The target was an HNH nuclease domain-containing protein from Staphylococcaceae, possibly a single domain of it: MTNTIKKYQLEEMVQAGVIKQFEESDRQIYYVSKYGNFYSQSKSNPEKIKQMKLSPCGQGYLRAHINNKMVKPHIVVAETFIRKRDRAKGEVINHLDGCRENCNIENLEVTTQSLNVKHSYESKKERRRLTFEKAERIRELYQVEGLSFNALARMMDCSATSVKQVIEGRTFNNKFKKS

The starting design was a 75-residue minibinder: QLPDYPEIYDPNENLDDDQLEDVALSILYYILNPDKYGPEYVENYKKFVKTPQFKEFIKKYPAYKPVREEFLKQQ

This is the structural model for those sequences.
């Protein structure tokens, strides 16, 4: 299912600095928002603007196919709105809440500390609680992509037991009840 | 395609720096969360850390050296 926005909405977001062009092909202009949403605009029909569907990779990061190149949304967001990282200095883009699907700019940082193993152990704490948003995402990925409990656990930064409980309907099922 | 769409790269294929970085970051995540990984990923990582291409990546980007060293220590 493709979501769309109107051209005037795109223009308003560009003027507000919430969205920026980051890539261009012969046929498409590609935009990214501070919230991690990606859009393509047809050059031959500029009113045709579609939100791009992002796919998770096996390690839980989102990925997108853009202009014959596979890109990682969190890197595109951070490099568009913060700065280009320096890989030679060990800079990576870190998700502050540990949720690899959350590419909101406020959740991203350019840092060298992620590659410091001791620092990474200290930073790992207590961002692991499931939410209804994660539980809904778990169910969707299980049904649509057929991912294992372990793969889903890695993606959502939670235990495989928690994933199993969600899938079996033992937790986070209130949203689907009548009344 | 296929069952859990993992980014399991083939250690026998030539990878670019972005793909080798993915491997290194995946190994780091495994180090921090070993209970979240099945044995097929660990077996893949054991092969990768021994390859010349991964060793050359580490030389090019020494910031990743502690990831390889810690993984080897745990094995």
């Amino acid at each position: 299912m493709t979501n769309t926005i109107k051209k005037y909405q795109l223009e308003e977001m560009v003027q507000a600095g919430v969205i920026k062009q980051f890539e261009e092909s012969d046929r498409q202009i590609y935009y990214v928002s501070k919230y991690g949403n990606f859009y393509s605009q047809s050059k031959s029909n500029p009113e045709k603007i579609k939100q791009m569907k992002l796919s998770p990779c096996g390690q839980g990061y989102l990925r997108a196919h853009i202009n014959n190149k596979m890109v990682k949304p969190h890197i595109v967001v951070a490099e568009t709105f913060i700065r280009k990282r320096d890989r030679a200095k060990g800079e990576v883009i870190n998700h502050l809440d540990g949720c690899r699907e959350n590419c909101n700019i406020e959740n991203l940082e350019v840092t060298t500390q992620s590659l410091n193993v001791k620092h990474s152990y200290e930073s790992k704490k207590e961002r692991r609680r499931l939410t209804f948003e994660k539980a809904e995402r778990i169910r969707e990925l299980y049904q649509v992509e057929g991912l294992s409990f372990n793969a889903l656990a890695r993606m959502m930064d939670c235990s495989a037991t928690s994933v199993k409980q969600v899938i079996e309907g033992r937790t986070f099922n209130n949203k689907f009840k009548k009344s | 395609q296929l069952p859990d769409y993992p980014e399991i790269y083939d250690p026998n294929e030539n990878l670019d720096d972005d793909q080798l970085e993915d491997v290194a970051l995946s190994i780091l995540y495994y180090i921090l969360n070993p209970d979240k990984y099945g044995p097929e990923y660990v077996e893949n990582y054991k092969k990768f850390v021994k390859t010349p291409q991964f060793k050359e990546f580490i030389k090019k980007y020494p910031a990743y050296k502690p990831v390889r060293e810690e993984f080897l220590k745990q094995q």

The site was rich in basic side chains. On the binder's first helix, Asp18, Glu21 and Glu21's neighbour Asp22 formed salt bridges with a group made up of target Lys72, Arg85 and Arg87. Binder Tyr29, Lys36 and Tyr37 gathered around target Arg154, while binder Leu32 and the fourth helix lay against the helical stretch from target Leu115 to Tyr121. Nothing was measured in a lab: every structure and outcome here was computed.

## Round 1: Leu2Val

Binder Leu2, in the N-terminal loop, only grazed target Glu145. Taken on its own, Leu2Val appeared neutral for predicted binding, and the starting design remained the current lead. Valine found no lasting contact, so there was probably little to gain or lose by shortening the side chain.

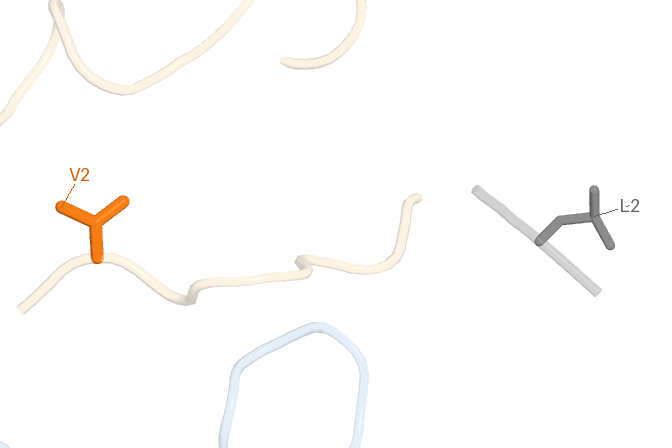
Leu2Val, with the old binder laid onto the new pose, the old side chain gray and the new one orange; target residues, blue in other close-ups, are too distant to appear. Dashes in these pictures mark polar contacts in a single prediction; the text counts only contacts that most of the models share.

## Round 2: Ala63Leu

Ala63, on the binder's fourth helix, lightly touched target Gly90 and Leu115. The predicted consequence of Ala63Leu for complex formation was a large loss, and alanine stayed. The variant could not be placed reliably on the target, perhaps because leucine needed more room than this spot allowed.

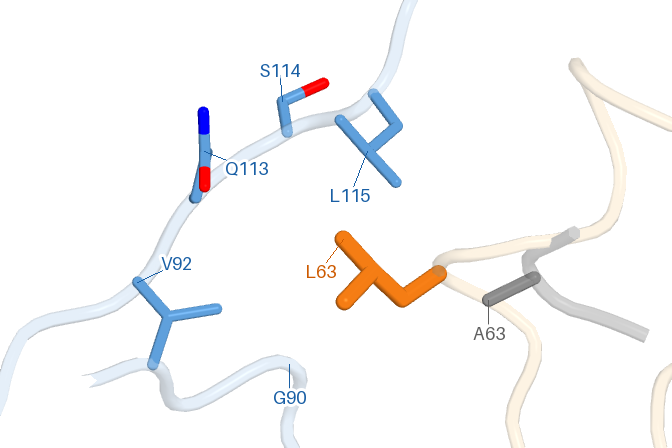
Ala63Leu beside target Gly90, Val92 and Leu115.

## Round 3: Ala63Trp

The same alanine, near target Gly90 and Leu115, was exchanged for tryptophan. The Ala63Trp variant was predicted to bind far worse and was dropped. Again no dependable pose emerged. That aliphatic and aromatic replacements fared alike suggested a limit on size.

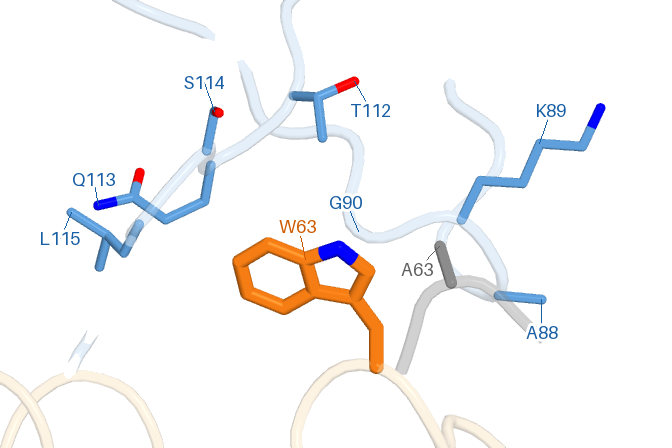
Ala63Trp among target Ala88, Lys89, Gly90 and Leu115.

## Round 4: Leu32Tyr

Leu32, on the binder's first helix, rested against target Ser120 and Tyr121, its backbone hydrogen-bonded to Lys124. For Leu32Tyr, the computed verdict on binding was neutral, so leucine was retained. Tyrosine lay against target Val117, Ser120, Tyr121 and Lys124 and hydrogen-bonded to the Val117 backbone. This surface apparently had room for a ring without rewarding the added contacts.

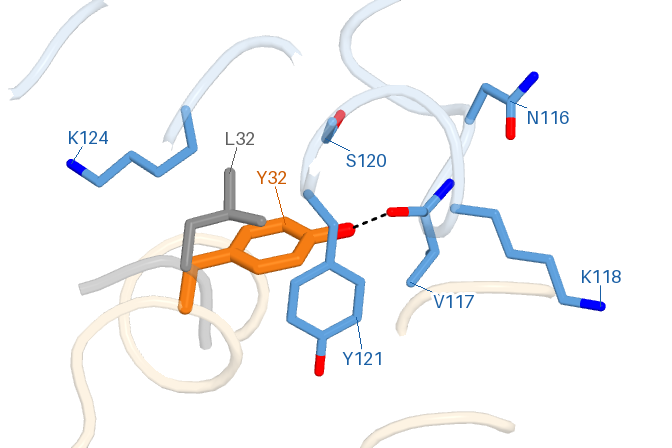
Leu32Tyr with target Val117, Ser120, Tyr121 and Lys124.

## Round 5: Asp4Asn

Asp4Asn removed a charge from a binder loop residue that just brushed target Ser148 and Ala151. It left predicted binding about the same and was not kept. Asparagine made no persistent contact, suggesting that this charge had mattered little.

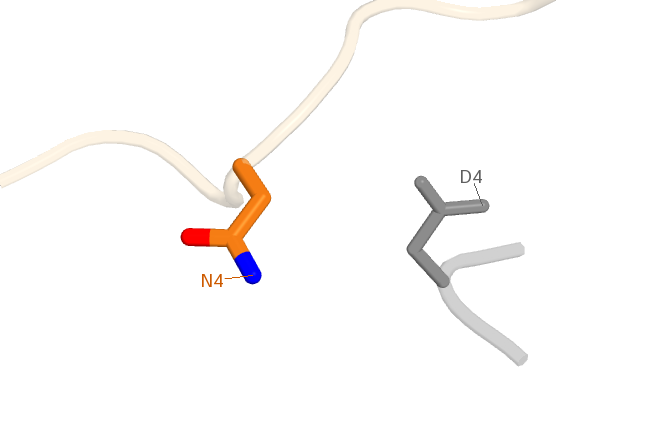
Asp4Asn, with the old binder laid onto the new pose and no target residue near enough to draw.

## Round 6: Lys36Asp

Binder Lys36, in the loop after the first helix, touched target Arg154 and Cys158, hydrogen-bonded through its backbone to Arg154 and formed a salt bridge with Asp157. It also sat near the like charge of target Arg128. Versus the current lead, Lys36Asp was predicted to bind better, and it was carried forward.

Aspartate traded those contacts for a salt bridge with Arg128, and turning repulsion into attraction was the likely benefit. Elsewhere, binder Leu2 met target Ala151, binder Asn33 met Arg128, and the backbone of binder Asp17 hydrogen-bonded to target Arg87, which no longer packed against binder Glu21.

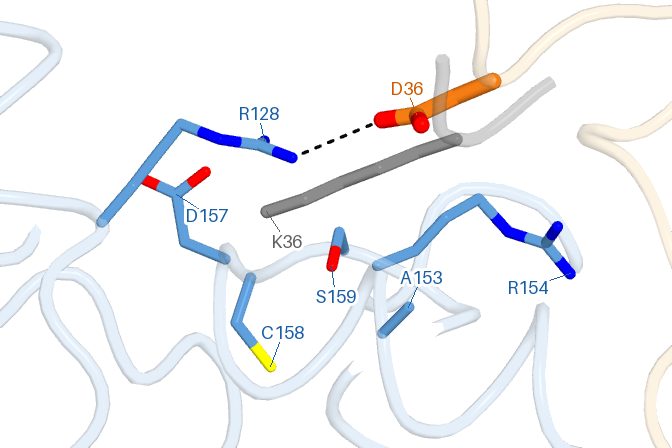
Lys36Asp near target Arg128, Arg154, Asp157 and Cys158.

## Round 7: Thr51Ser

Binder Thr51 lay in a loop with no stable hold on the target. By itself, Thr51Ser appeared to make no difference to modelled binding and was set aside. Serine was equally unengaged, which probably explained the result, although binder Pro6 picked up a contact with target Gly58.

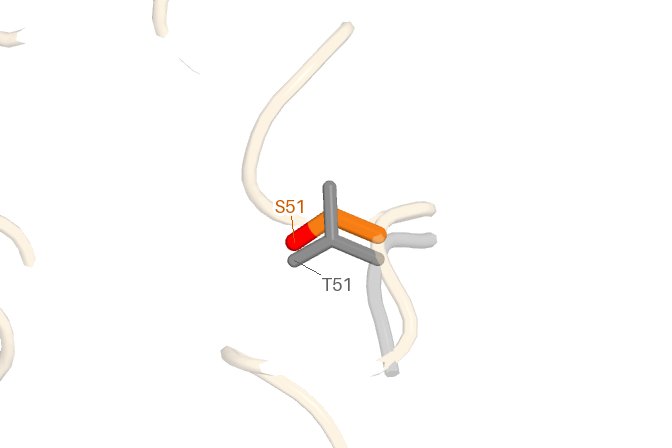
Thr51Ser, with no target residue within drawing distance.

## Round 8: Leu28Asp

Leu28, on the binder's first helix, made glancing contact with target Ser114, Leu115 and Val117. Leu28Asp brought a large loss in predicted complex formation and was discarded. No trustworthy pose was obtained, and such light contacts hardly explained the size of the loss. A charge may have been costly beside these mostly nonpolar residues, or may have disturbed the binder's own packing.

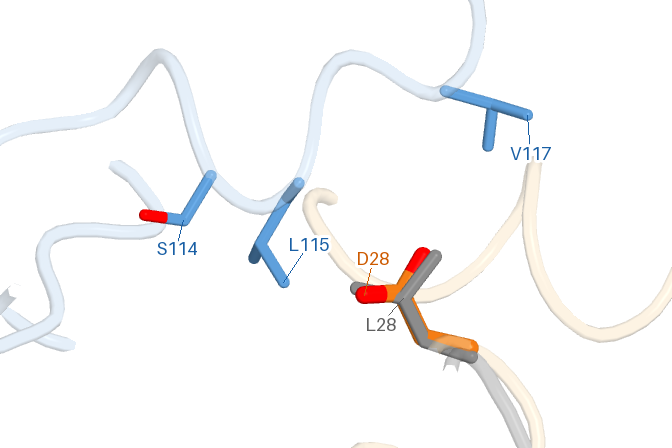
Leu28Asp laid onto the earlier design's pose, beside target Ser114, Leu115 and Val117.

## Round 9: Tyr64Gln

Tyr64, on the binder's fourth helix, leaned on target Leu115. The Tyr64Gln variant bound far worse in the prediction, so tyrosine stayed. Its position on the target was uncertain. Flexible, polar glutamine plausibly could not cover the leucine as a broad ring had.

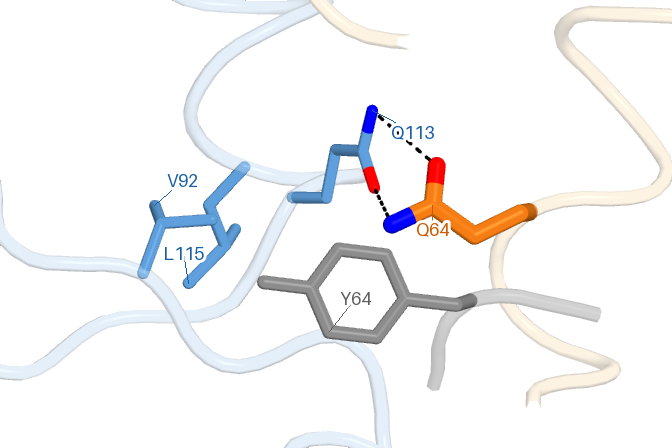
Tyr64Gln with target Val92, Gln113 and Leu115.

## Round 10: Leu2Pro

In the current lead, binder Leu2 nestled against target Pro56, Cys57, Leu147 and Ala151. The predicted binding verdict on Leu2Pro was neutral, and the change was not adopted. Proline held none of those contacts, implying that leucine's packing had contributed little.

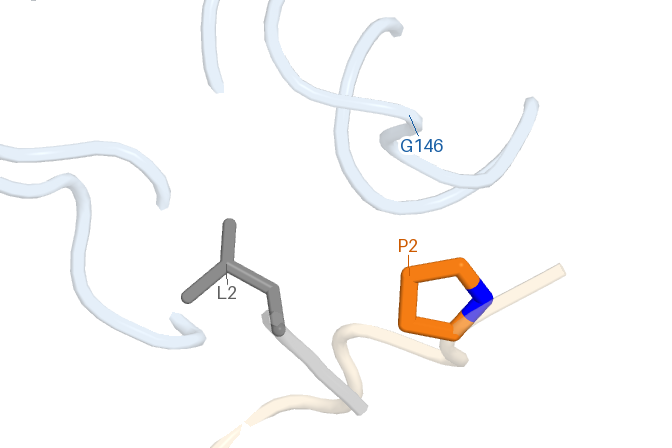
Leu2Pro near target Gly146, with the old binder laid onto the new pose.

## Round 11: Glu21Asn

Glu21Asn shortened and neutralized a side chain on the binder's first helix that formed salt bridges with target Arg85 and Arg87. It hurt predicted binding badly, and glutamate was kept. The variant had no convincing pose. Asparagine presumably lacked the charge and reach to engage the arginines, though this change could not separate those effects.

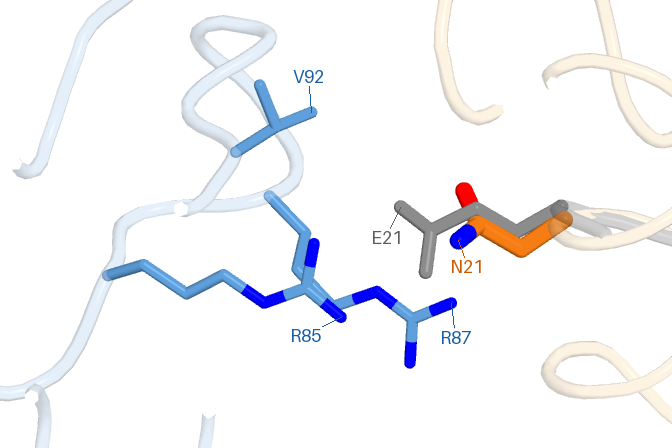
Glu21Asn laid onto the earlier design's pose, with target Arg85, Arg87 and Val92.

## Round 12: Leu2Glu

Leu2Glu put an acid in place of the binder leucine lying against target Pro56, Cys57, Leu147 and Ala151. Compared with the current lead, it was computed to bind better, and it was carried forward alongside Lys36Asp.

The pose shifted, and Glu2 settled against target His65. Binder Tyr5 gained packing with target Cys57 and Met70 and a backbone-to-backbone hydrogen bond with Gly58, while binder Asp17 lost its bond to target Arg87. Since valine and proline had been neutral, the benefit probably came from this repositioning of the loop rather than from simply removing leucine.

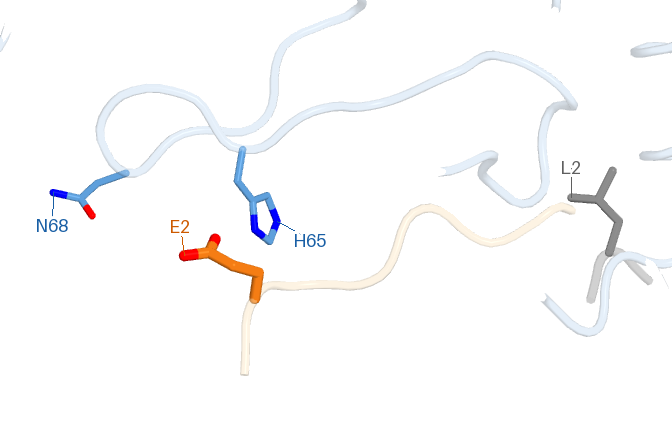
Leu2Glu beside target His65 and Asn68, with the old binder laid onto the new pose.

## Round 13: Tyr29Gln

Tyr29, on the binder's first helix, lay against target Arg154. Taken alone, Tyr29Gln appeared to strongly disfavor modelled binding and was rejected. Glutamine met target Arg100 in a shifted pose. Binder Glu7 gained a salt bridge with target Arg63, but binder Tyr5 left target Cys57 and Met70, and binder Pro6 lost its backbone hydrogen bond to target Gln59. Aromatic rings pack well against arginine, and this one may have steadied the whole arrangement.

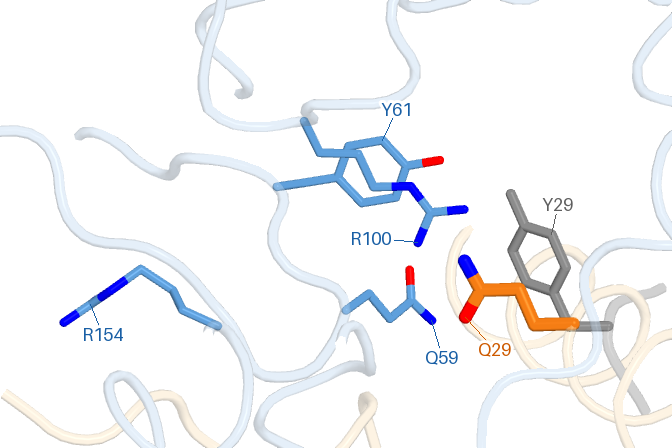
Tyr29Gln among target Gln59, Tyr61, Arg100 and Arg154.

## Round 14: Asp36Lys

Binder Asp36 by now touched target Ser159 and Ala160 and hydrogen-bonded to the Ala160 backbone. Asp36Lys restored the original residue. Its predicted consequence for the complex was a large loss, so aspartate remained.

Lysine found no steady partner. Binder Glu21 regained packing with target Arg87, but the backbones of binder Tyr5, Pro6 and Glu7 lost their hydrogen bonds to target Gly58 and Gln59. As in round 6, an acid seemed better suited to this basic region, where it could also accept a backbone hydrogen bond that lysine's side chain could not.

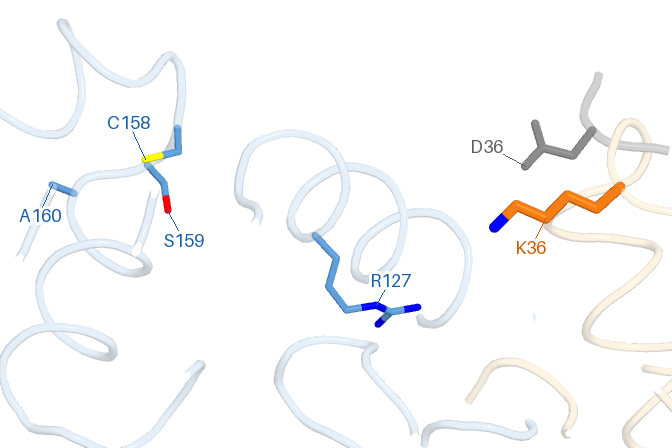
Asp36Lys with target Arg127, Cys158, Ser159 and Ala160.

## Round 15: Tyr29Pro

Proline replaced binder Tyr29, the helical residue resting on target Arg154. The Tyr29Pro variant was predicted to bind far worse and was not kept. The pose moved, leaving proline just skimming target Arg100. New contacts included binder Ser26 with target Gln59, but binder residues 5 to 7 lost interactions with target Gly58 and Gln59. As with glutamine, losing the ring was the likely cause, and proline may also have strained the helix.

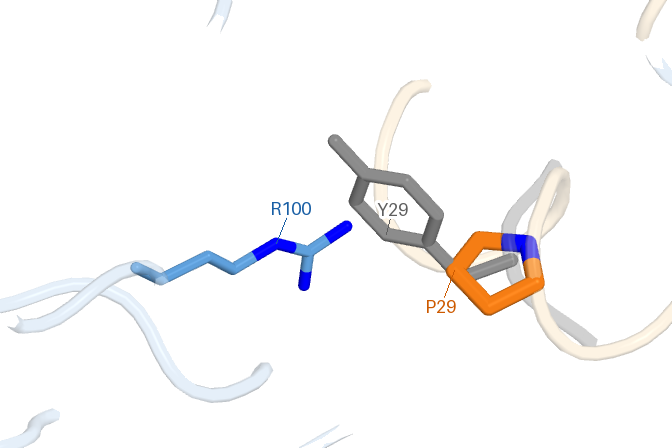
Tyr29Pro near target Arg100, with the old binder laid onto the new pose.

## The resulting design

The best design came from round 12 and carried Leu2Glu and Lys36Asp: QEPDYPEIYDPNENLDDDQLEDVALSILYYILNPDDYGPEYVENYKKFVKTPQFKEFIKKYPAYKPVREEFLKQQ

It was predicted to bind far better than the starting design, with a confidently modelled interface.

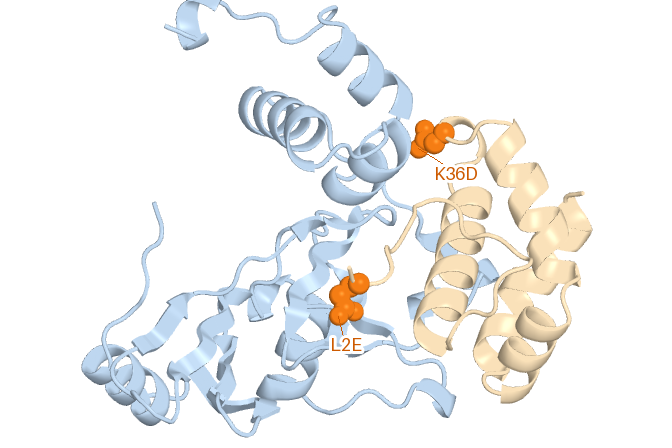
The whole final complex, target pale blue and binder pale orange, with the Leu2Glu and Lys36Asp side chains as orange spheres.

The predictions favored acidic binder residues: glutamate at 21 for target Arg85 and Arg87, aspartate at 36 beside target Ser159 and Ala160, and glutamate at 2 against target His65. Binder Asp18 and Asp22 paired with target Arg87 and Lys72 but were never varied. The predictions also favored tyrosine at 29 against target Arg154 and at 64 against target Leu115, with leucine at 28 and a small alanine at 63. Backbone hydrogen bonds from binder residues 5 to 7 to target Gly58 and Gln59 accompanied the best pose and looked worth preserving.

Binder positions 4, 32 and 51 tolerated the changes tried without benefit. The predictions argued against bulk at 63, an acid at 28, a positive charge at 36, a shorter neutral side chain at 21, and giving up the ring at 29 or 64.